# A minibinder for a jujube pectinesterase inhibitor domain

The target is a pectinesterase inhibitor domain-containing protein from Ziziphus jujuba.

Target sequence: MKPISSVSVPIFACLFLTEFHATNARGLIKKACETSLHKGLCVATLKADRDYKGAKLHDLAEIVLKAATSNGTALRKEVEQLLKERTDTSVESALKDCKENYNDAVSQLEKSKQALENKRYNVVNTWVTAAMNDADSCEQGFKEQADKDSTIAQKTFIFGQLCSAVLAVTNKAAAGATVSV

Starting binder: DADEELAELQQALKEMRSLARRARREGSDELIRRLIEVFERAYESFDHPEFRAMLRNTFINLLERVLRRRAR

A model of the two together, with the target as the first chain:
């Protein structure tokens, strides 16, 4: 290729390289999300991060884990904020339980990040599964003790689906590492 | 088909979580036995390795939480 300083690189060559990486990434995202419990959320989450372009399965696992961690952290703050407000006894009890669940879930996702950085995929699966179960506990607590249509219950469902996406993408990354395909 | 398998997996996970939550709350050995039975039936009904791994990992986490509560 000729030096870029003379604008000798055609604009079309740059567009082809960008499109080639984006097309490969879309196919990889479909594979990565294949076993996610909410495929549409998994795909949308990965595409929302520009780092998906040129990413491998391991990088996609890092992207979706980052998204799940950010989502859980925001929900932890929202639950803490709601507990500062006056609520009836049943909603307060449900919020206190969810606060504990989100404290655990965020800690578990942070441990998952360290495990993922070291490519210890089984350890990632263990911690993310625990975070999913914390999300379920919070969601069901609202259905049993408070308003099942609450914003917290709805957001917690989404957080749980993000955790499912982490498991799905991590499992694909683990399979690729063992088979070297 | 794959969407039906995912729906069945989601139902099995939901049932296991419900039983584990009740077992923790009530301290019931019968609910622990039911949790084990639901896991075993679901685990044997799926051939897909990733679905089996999800079931196993969920079951282990739920059972550990139930047993940890009882050790107190």
């Amino acid at each position: 290729m000729k030096p870029i300083s003379s604008v000798s690189v055609p604009i079309f060559a740059c567009l082809f390289l960008t499109e080639f990486h984006a097309t490969n990434a879309r196919g990889l995202i479909k594979k990565a999300c294949e076993t996610s419990l909410h495929k549409g959320l998994c795909v949308a989450t990965l595409k929302a991060d520009r780092d998906y372009k040129g990413a491998k399965l391991h990088d996609l696992a890092e992207i979706v884990l980052k998204a799940a961690t950010s989502n859980g952290t925001a929900l932890r703050k929202e639950v803490e904020q709601l507990l500062k407000e006056r609520t009836d006894t049943s909603v307060e009890s449900a919020l206190k339980d969810c606060k504990e669940n989100y404290n655990d879930a965020v800690s578990q996702l942070e441990k998952s990040k360290q495990a993922l950085e070291n490519k210890r995929y089984n350890v990632v699966n263990t911690w993310v599964t625990a975070a999913m179960n914390d999300a379920d506990s919070c969601e069901q607590g609202f259905k049993e003790q408070a308003d099942k249509d609450s914003t917290i219950a709805q957001k917690t469902f989404i957080f749980g689906q993000l955790c499912s996406a982490v498991l799905a993408v991590t499992n694909k990354a683990a399979a690729g590492a063992t088979v070297s395909v | 088909d794959a969407d039906e398998e995912l729906a069945e997996l989601q139902q099995a996970l939901k049932e296991m979580r419900s039983l584990a939550r009740r077992a923790r709350r009530e301290g019931s050995d019968e609910l622990i036995r039911r949790l084990i039975e639901v896991f075993e039936r679901a685990y044997e009904s799926f051939d897909h390795p990733e679905f089996r791994a999800m079931l196993r990992n969920t079951f282990i986490n739920l059972l550990e939480r139930v047993l940890r509560r009882r050790a107190r």

All structures and binding effects here are predicted by computation, not measured.

## Helix 1 and its neighbours on helix 3

Problem 1. Do the binder mutations L13R/R17K/R25K/F51N favour binding or disfavour it?

Solution. They are predicted to disfavour it. In the parent, meaning the best design so far, helix 1 grazes target L37 with L13, hydrogen-bonds to target N133 with R17, and pairs R25 with target E144. On helix 3, F51 rests against target T35. The variant cannot be placed reliably, and no single mutation can be blamed.

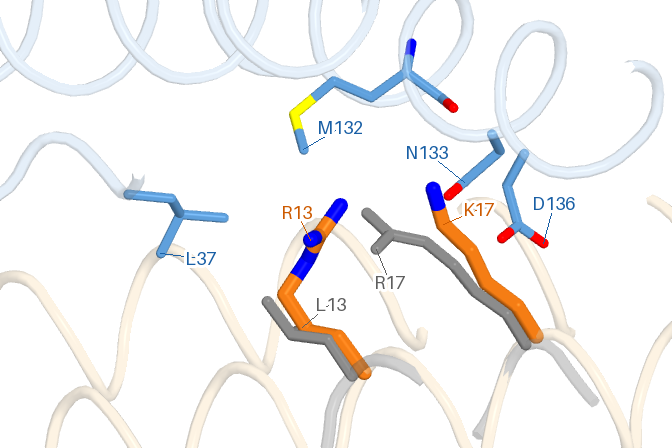
R17K and L13R overlaid on the parent's pose near target L37, N133 and D136, with old side chains gray, new ones orange and target residues blue. Throughout, dashed lines are the polar contacts of just the one model drawn; the text counts only contacts that most of the models share.

Problem 2. Is R21K bad news for binding?

Solution. Yes, the prediction is bad news. Binder R21 forms salt bridges with target D136 and E144 and lies against Q140. Lysine keeps the charge, so arginine's reach and forked tip probably matter.

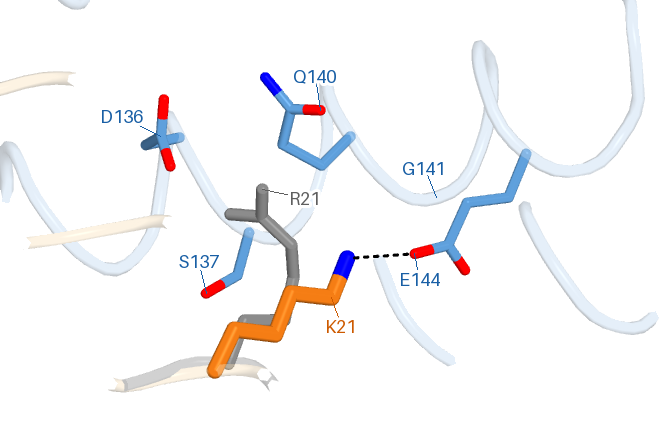
R21K beside target D136, Q140 and E144.

Problem 3. Is R21D/R65H an improvement over the parent?

Solution. No, it is a predicted step backward. Aspartate brings negative charge toward target D136 and E144. Histidine, shorter and mostly neutral, replaces a helix 3 arginine that bonds to target D134 and the A130 backbone. Either mutation could hurt.

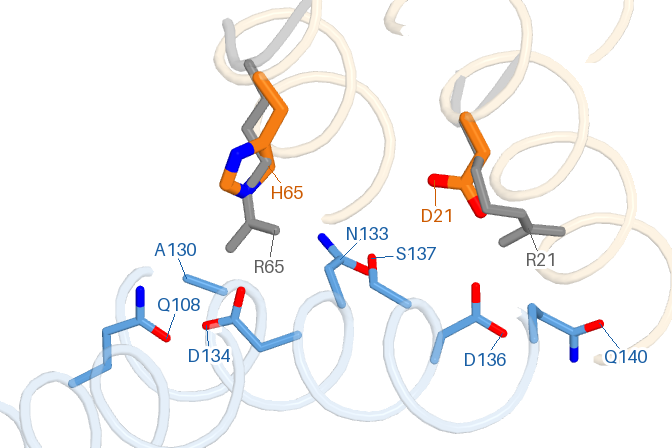
R21D and R65H overlaid on the parent's pose near target A130, D134 and D136.

Problem 4. Would R17Y/N61T be expected to raise or lower binding?

Solution. Lower it, most likely. Binder R17 and N61 hydrogen-bond to target N133 from helices 1 and 3, and N61 also touches target A130. This round changes both partners of N133, so their effects cannot be separated.

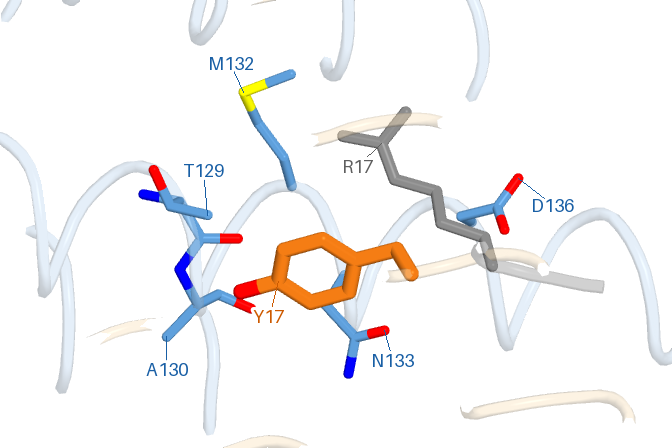
R17Y near target N133 and D136.

## Around the target's T35–L37 loop

Problem 5. L6D would impair recognition of the target. True?

Solution. True, as modelled. Binder L6, early in helix 1, leans on target K39. Aspartate might seem a natural partner for lysine, yet no dependable pose emerges. A short, charged side chain may cost more to strip of water than it gains here.

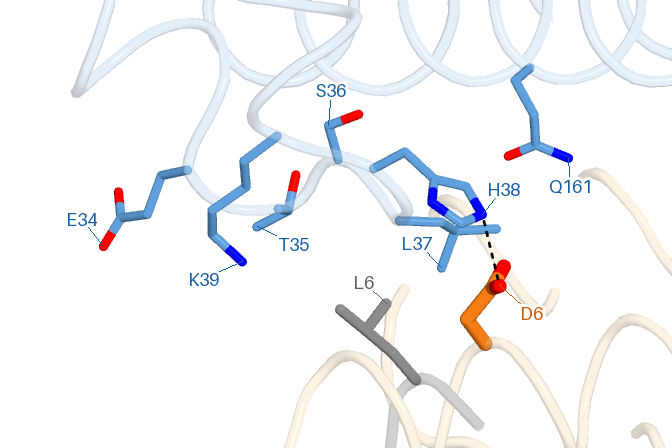
L6D beside target residues E34 through K39.

Problem 6. Does L6F/E50N affect binding?

Solution. It seems to: predicted binding weakens. Phenylalanine adds bulk beside target K39. On helix 3, asparagine removes the charge that pairs E50 with target K172 and may disturb its hydrogen bond to target T35. The cause is unresolved, and the starting design remains the parent.

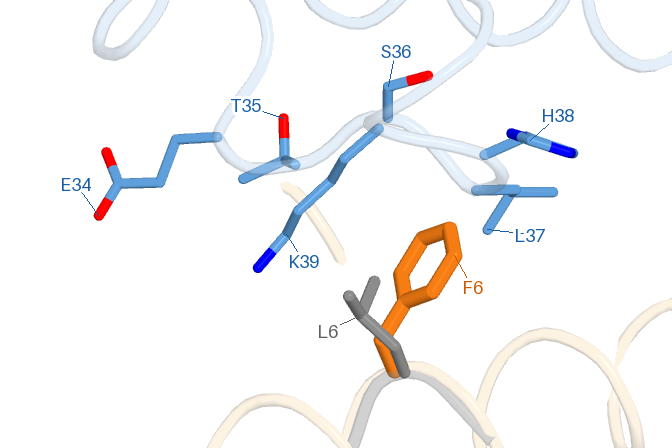
L6F overlaid on the parent's pose near target L37 and K39.

Problem 7. Does L6R favour binding or disfavour it?

Solution. It favours predicted binding, and this variant becomes the parent. Where leucine touches only target K39, arginine also lies along S36 and L37 and hydrogen-bonds to the backbone of E34 and S36. Binder H48 gains contact with target T35.

These gains apparently outweigh the like charge of target K39 and the loss of two links, binder D3's salt bridge to K39 and binder Q10's hydrogen bond to the target L37 backbone. Judging by side-chain charges alone overlooks backbone oxygens, which make good partners for arginine.

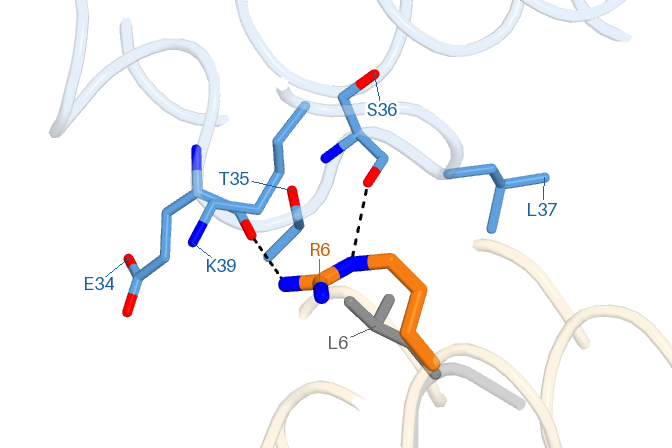
L6R with target E34, S36, L37 and K39.

Problem 8. Is E50Y/R65M bad news for binding?

Solution. Yes, according to the prediction. Both helix 3 positions become neutral, ruling out the salt bridges from E50 to target K172 and from R65 to target D134. This round does not show which matters more.

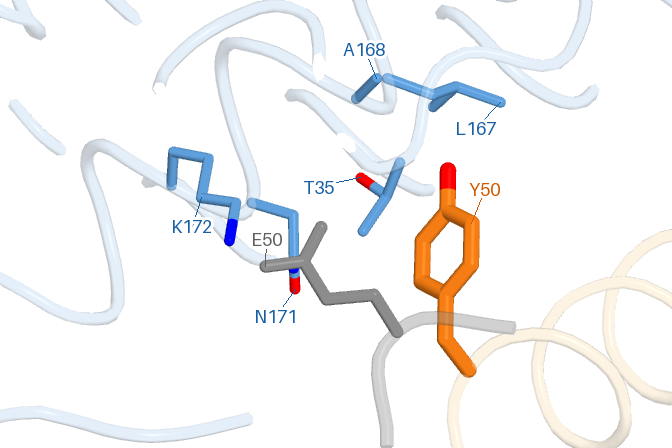
E50Y near target T35, N171 and K172.

Problem 9. Is R6Y/R21N/H48R/N61T an improvement over the parent?

Solution. No, it is a large predicted step backward. It replaces the binder residues that meet the target at the E34 and S36 backbone (R6), D136 and E144 (R21), T35 (loop residue H48) and N133 (N61). With no trustworthy pose, the damage cannot be apportioned.

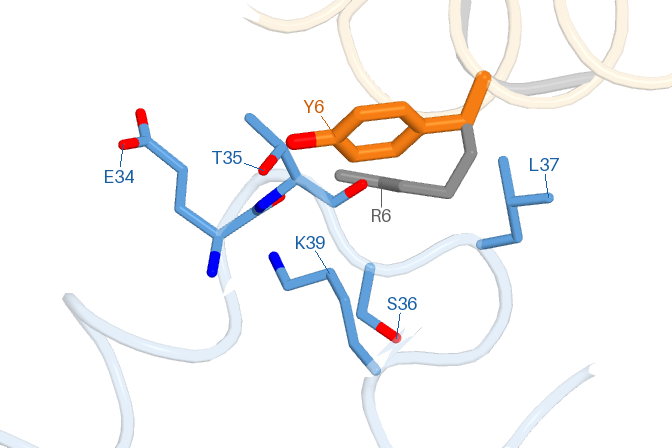
R6Y overlaid on the parent's pose near target E34, S36 and K39.

Problem 10. Would Q10K/E50H/M54I/R65K be expected to raise or lower binding?

Solution. Raise it, most likely, and all four mutations carry forward. On helix 1, K10 keeps glutamine's contact with target L37 and restores the backbone hydrogen bond, though binder L9 loses touch with that leucine.

On helix 3, H50 gives up the hydrogen bond to target T35 and the salt bridge to K172, but nestles against T35, L167 and N171. Binder I54 meets target L167, whereas methionine touches T35. Binder K65 keeps the salt bridge to target D134 without the A130 backbone bond. Covering hydrophobic L167 plausibly helps, but no mutation is tested alone.

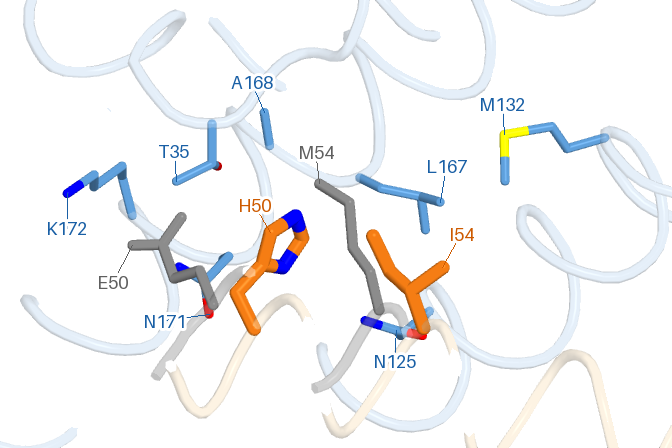
E50H and M54I near target T35, L167 and N171.

Problem 11. R6P/K10R would impair recognition of the target. True?

Solution. True, in the prediction. Proline cannot donate R6's hydrogen bonds to the backbone of target E34 and S36, and it may distort helix 1. K10R could also upset the bond to the target L37 backbone.

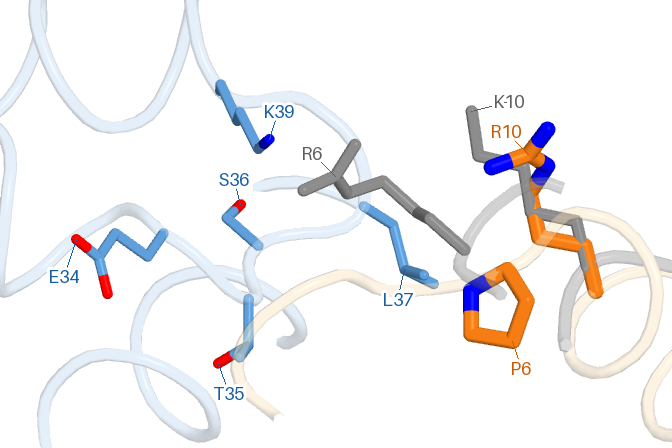
R6P and K10R beside target E34, S36 and L37.

## Along the target helix bearing N133

Problem 12. Does N61T alone affect binding?

Solution. It seems to: computed binding weakens sharply. Binder N61 sits against target A130 and hydrogen-bonds to N133. Threonine is also polar, but is probably too short and too branched to reproduce that fit. It may likewise have contributed to rounds 4 and 9.

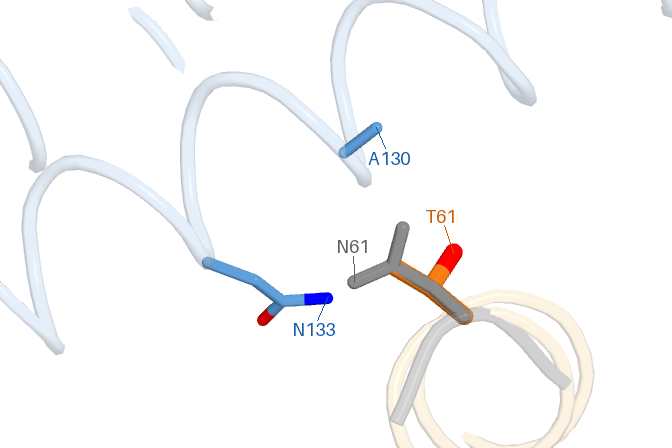
N61T with target A130 and N133.

Problem 13. Does R6I/R41E/A53Q/K65R favour binding or disfavour it?

Solution. Neither, the prediction suggests, so the parent stays. Binder Q53 hydrogen-bonds to target N125, which alanine scarcely reaches, and R65 regains the target A130 backbone. Meanwhile I6 touches target T35 and L37 without arginine's backbone bonds, and binder R25 loses target E144. Position 41, on helix 2, makes no lasting contact either way. Gains and losses may cancel.

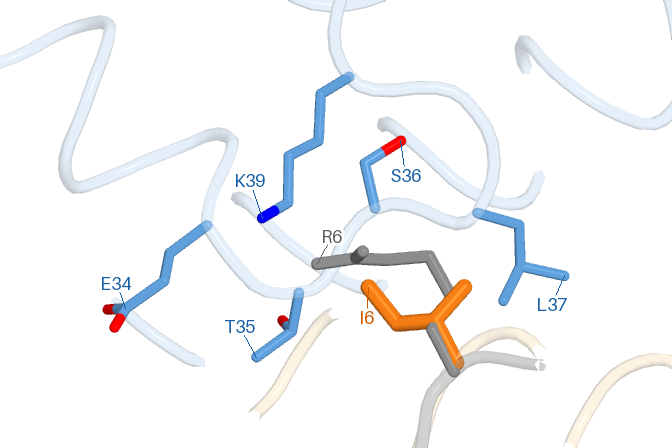
R6I near target T35 and L37.

Problem 14. Is R17K/N61T bad news for binding?

Solution. Yes, predicted binding is far worse. Both original side chains hydrogen-bond to target N133. Since N61T alone causes a large drop, this round says little about lysine at 17.

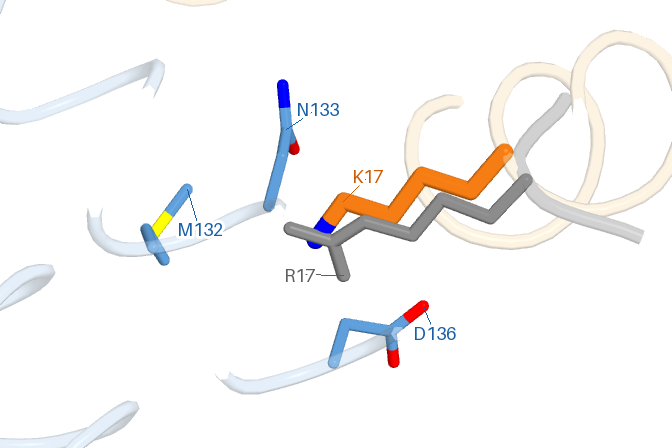
R17K near target M132, N133 and D136.

Problem 15. Is R17L/A53R an improvement over the parent?

Solution. Yes, a predicted improvement, and both mutations are kept. L17 loses arginine's hydrogen bond but rests on target N133 and D136. On helix 3, R53 extends well beyond alanine to lie along target N125 and hydrogen-bond to N171. New hydrogen bonds also join binder T58 to target N133 and the binder K14 backbone to target Q140. Either mutation could drive the gain.

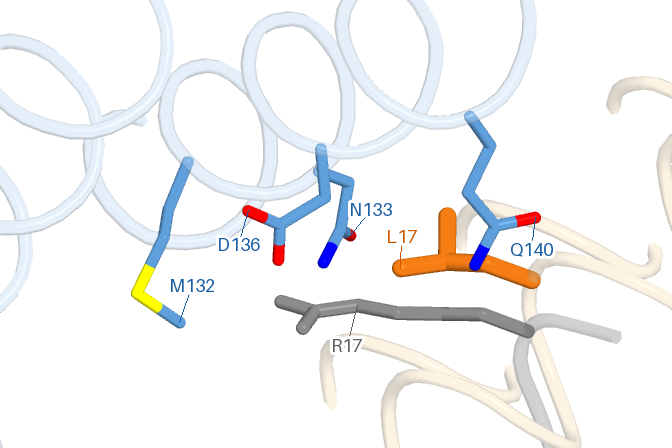
R17L with target N133, D136 and Q140.

Problem 16. Would L17V be expected to raise or lower binding?

Solution. Raise it greatly, most likely, and the mutation is kept. Binder position 17 trades contact with target N133 for S137 and Q140 while retaining D136. The smaller valine may let the helices fit more snugly, though the contacts alone hardly explain so large a gain.

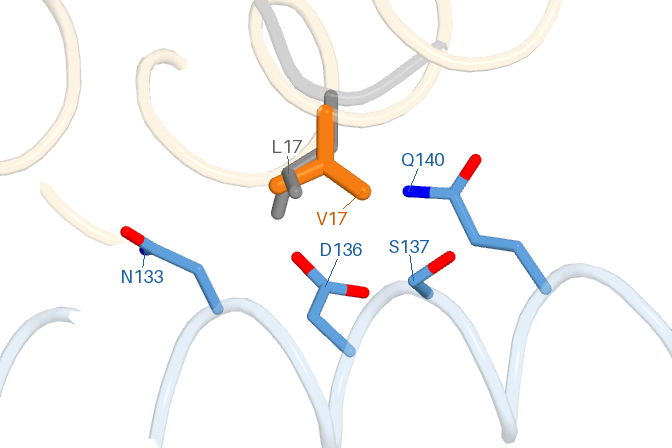
L17V with target N133, D136, S137 and Q140.

## The whole interface

The best design carries L6R/Q10K/R17V/E50H/A53R/M54I/R65K. Its interface is modelled with confidence, and it is predicted to bind far better than the start.

Final binder: DADEERAELKQALKEMVSLARRARREGSDELIRRLIEVFERAYESFDHPHFRRILRNTFINLLEKVLRRRAR

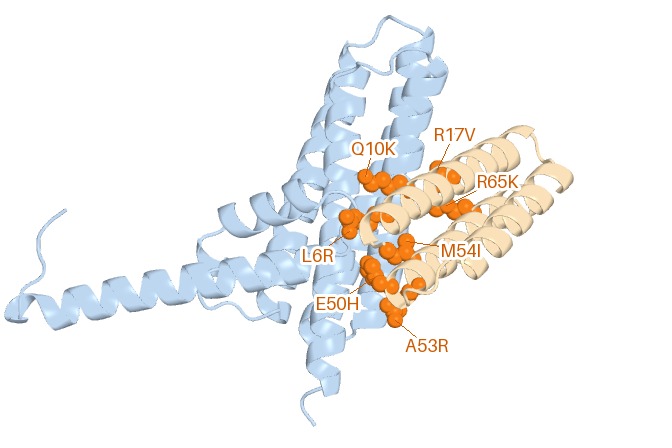
The final complex, with the target pale blue, the binder pale orange and side chains that differ from the start as orange spheres.

On binder helix 1, the predictions favour long hydrogen-bond donors, R6 and K10, facing the target backbone at E34 and L37, and a compact valine at 17 against target D136, S137 and Q140. They favour arginine over lysine at 21, which in the final model pairs with target D97 and E144. Binder R25 also reaches E144.

On helix 3, they favour asparagine at 61 for target N133 and a positive charge at 65 for target D134. H50 and I54 cover target L167, while R53 reaches target N125 and N171. Except at 61, these helix 3 preferences rest on combined mutations.

The clearest changes to avoid, each predicted to hurt on its own, are aspartate at 6, lysine at 21 and threonine at 61.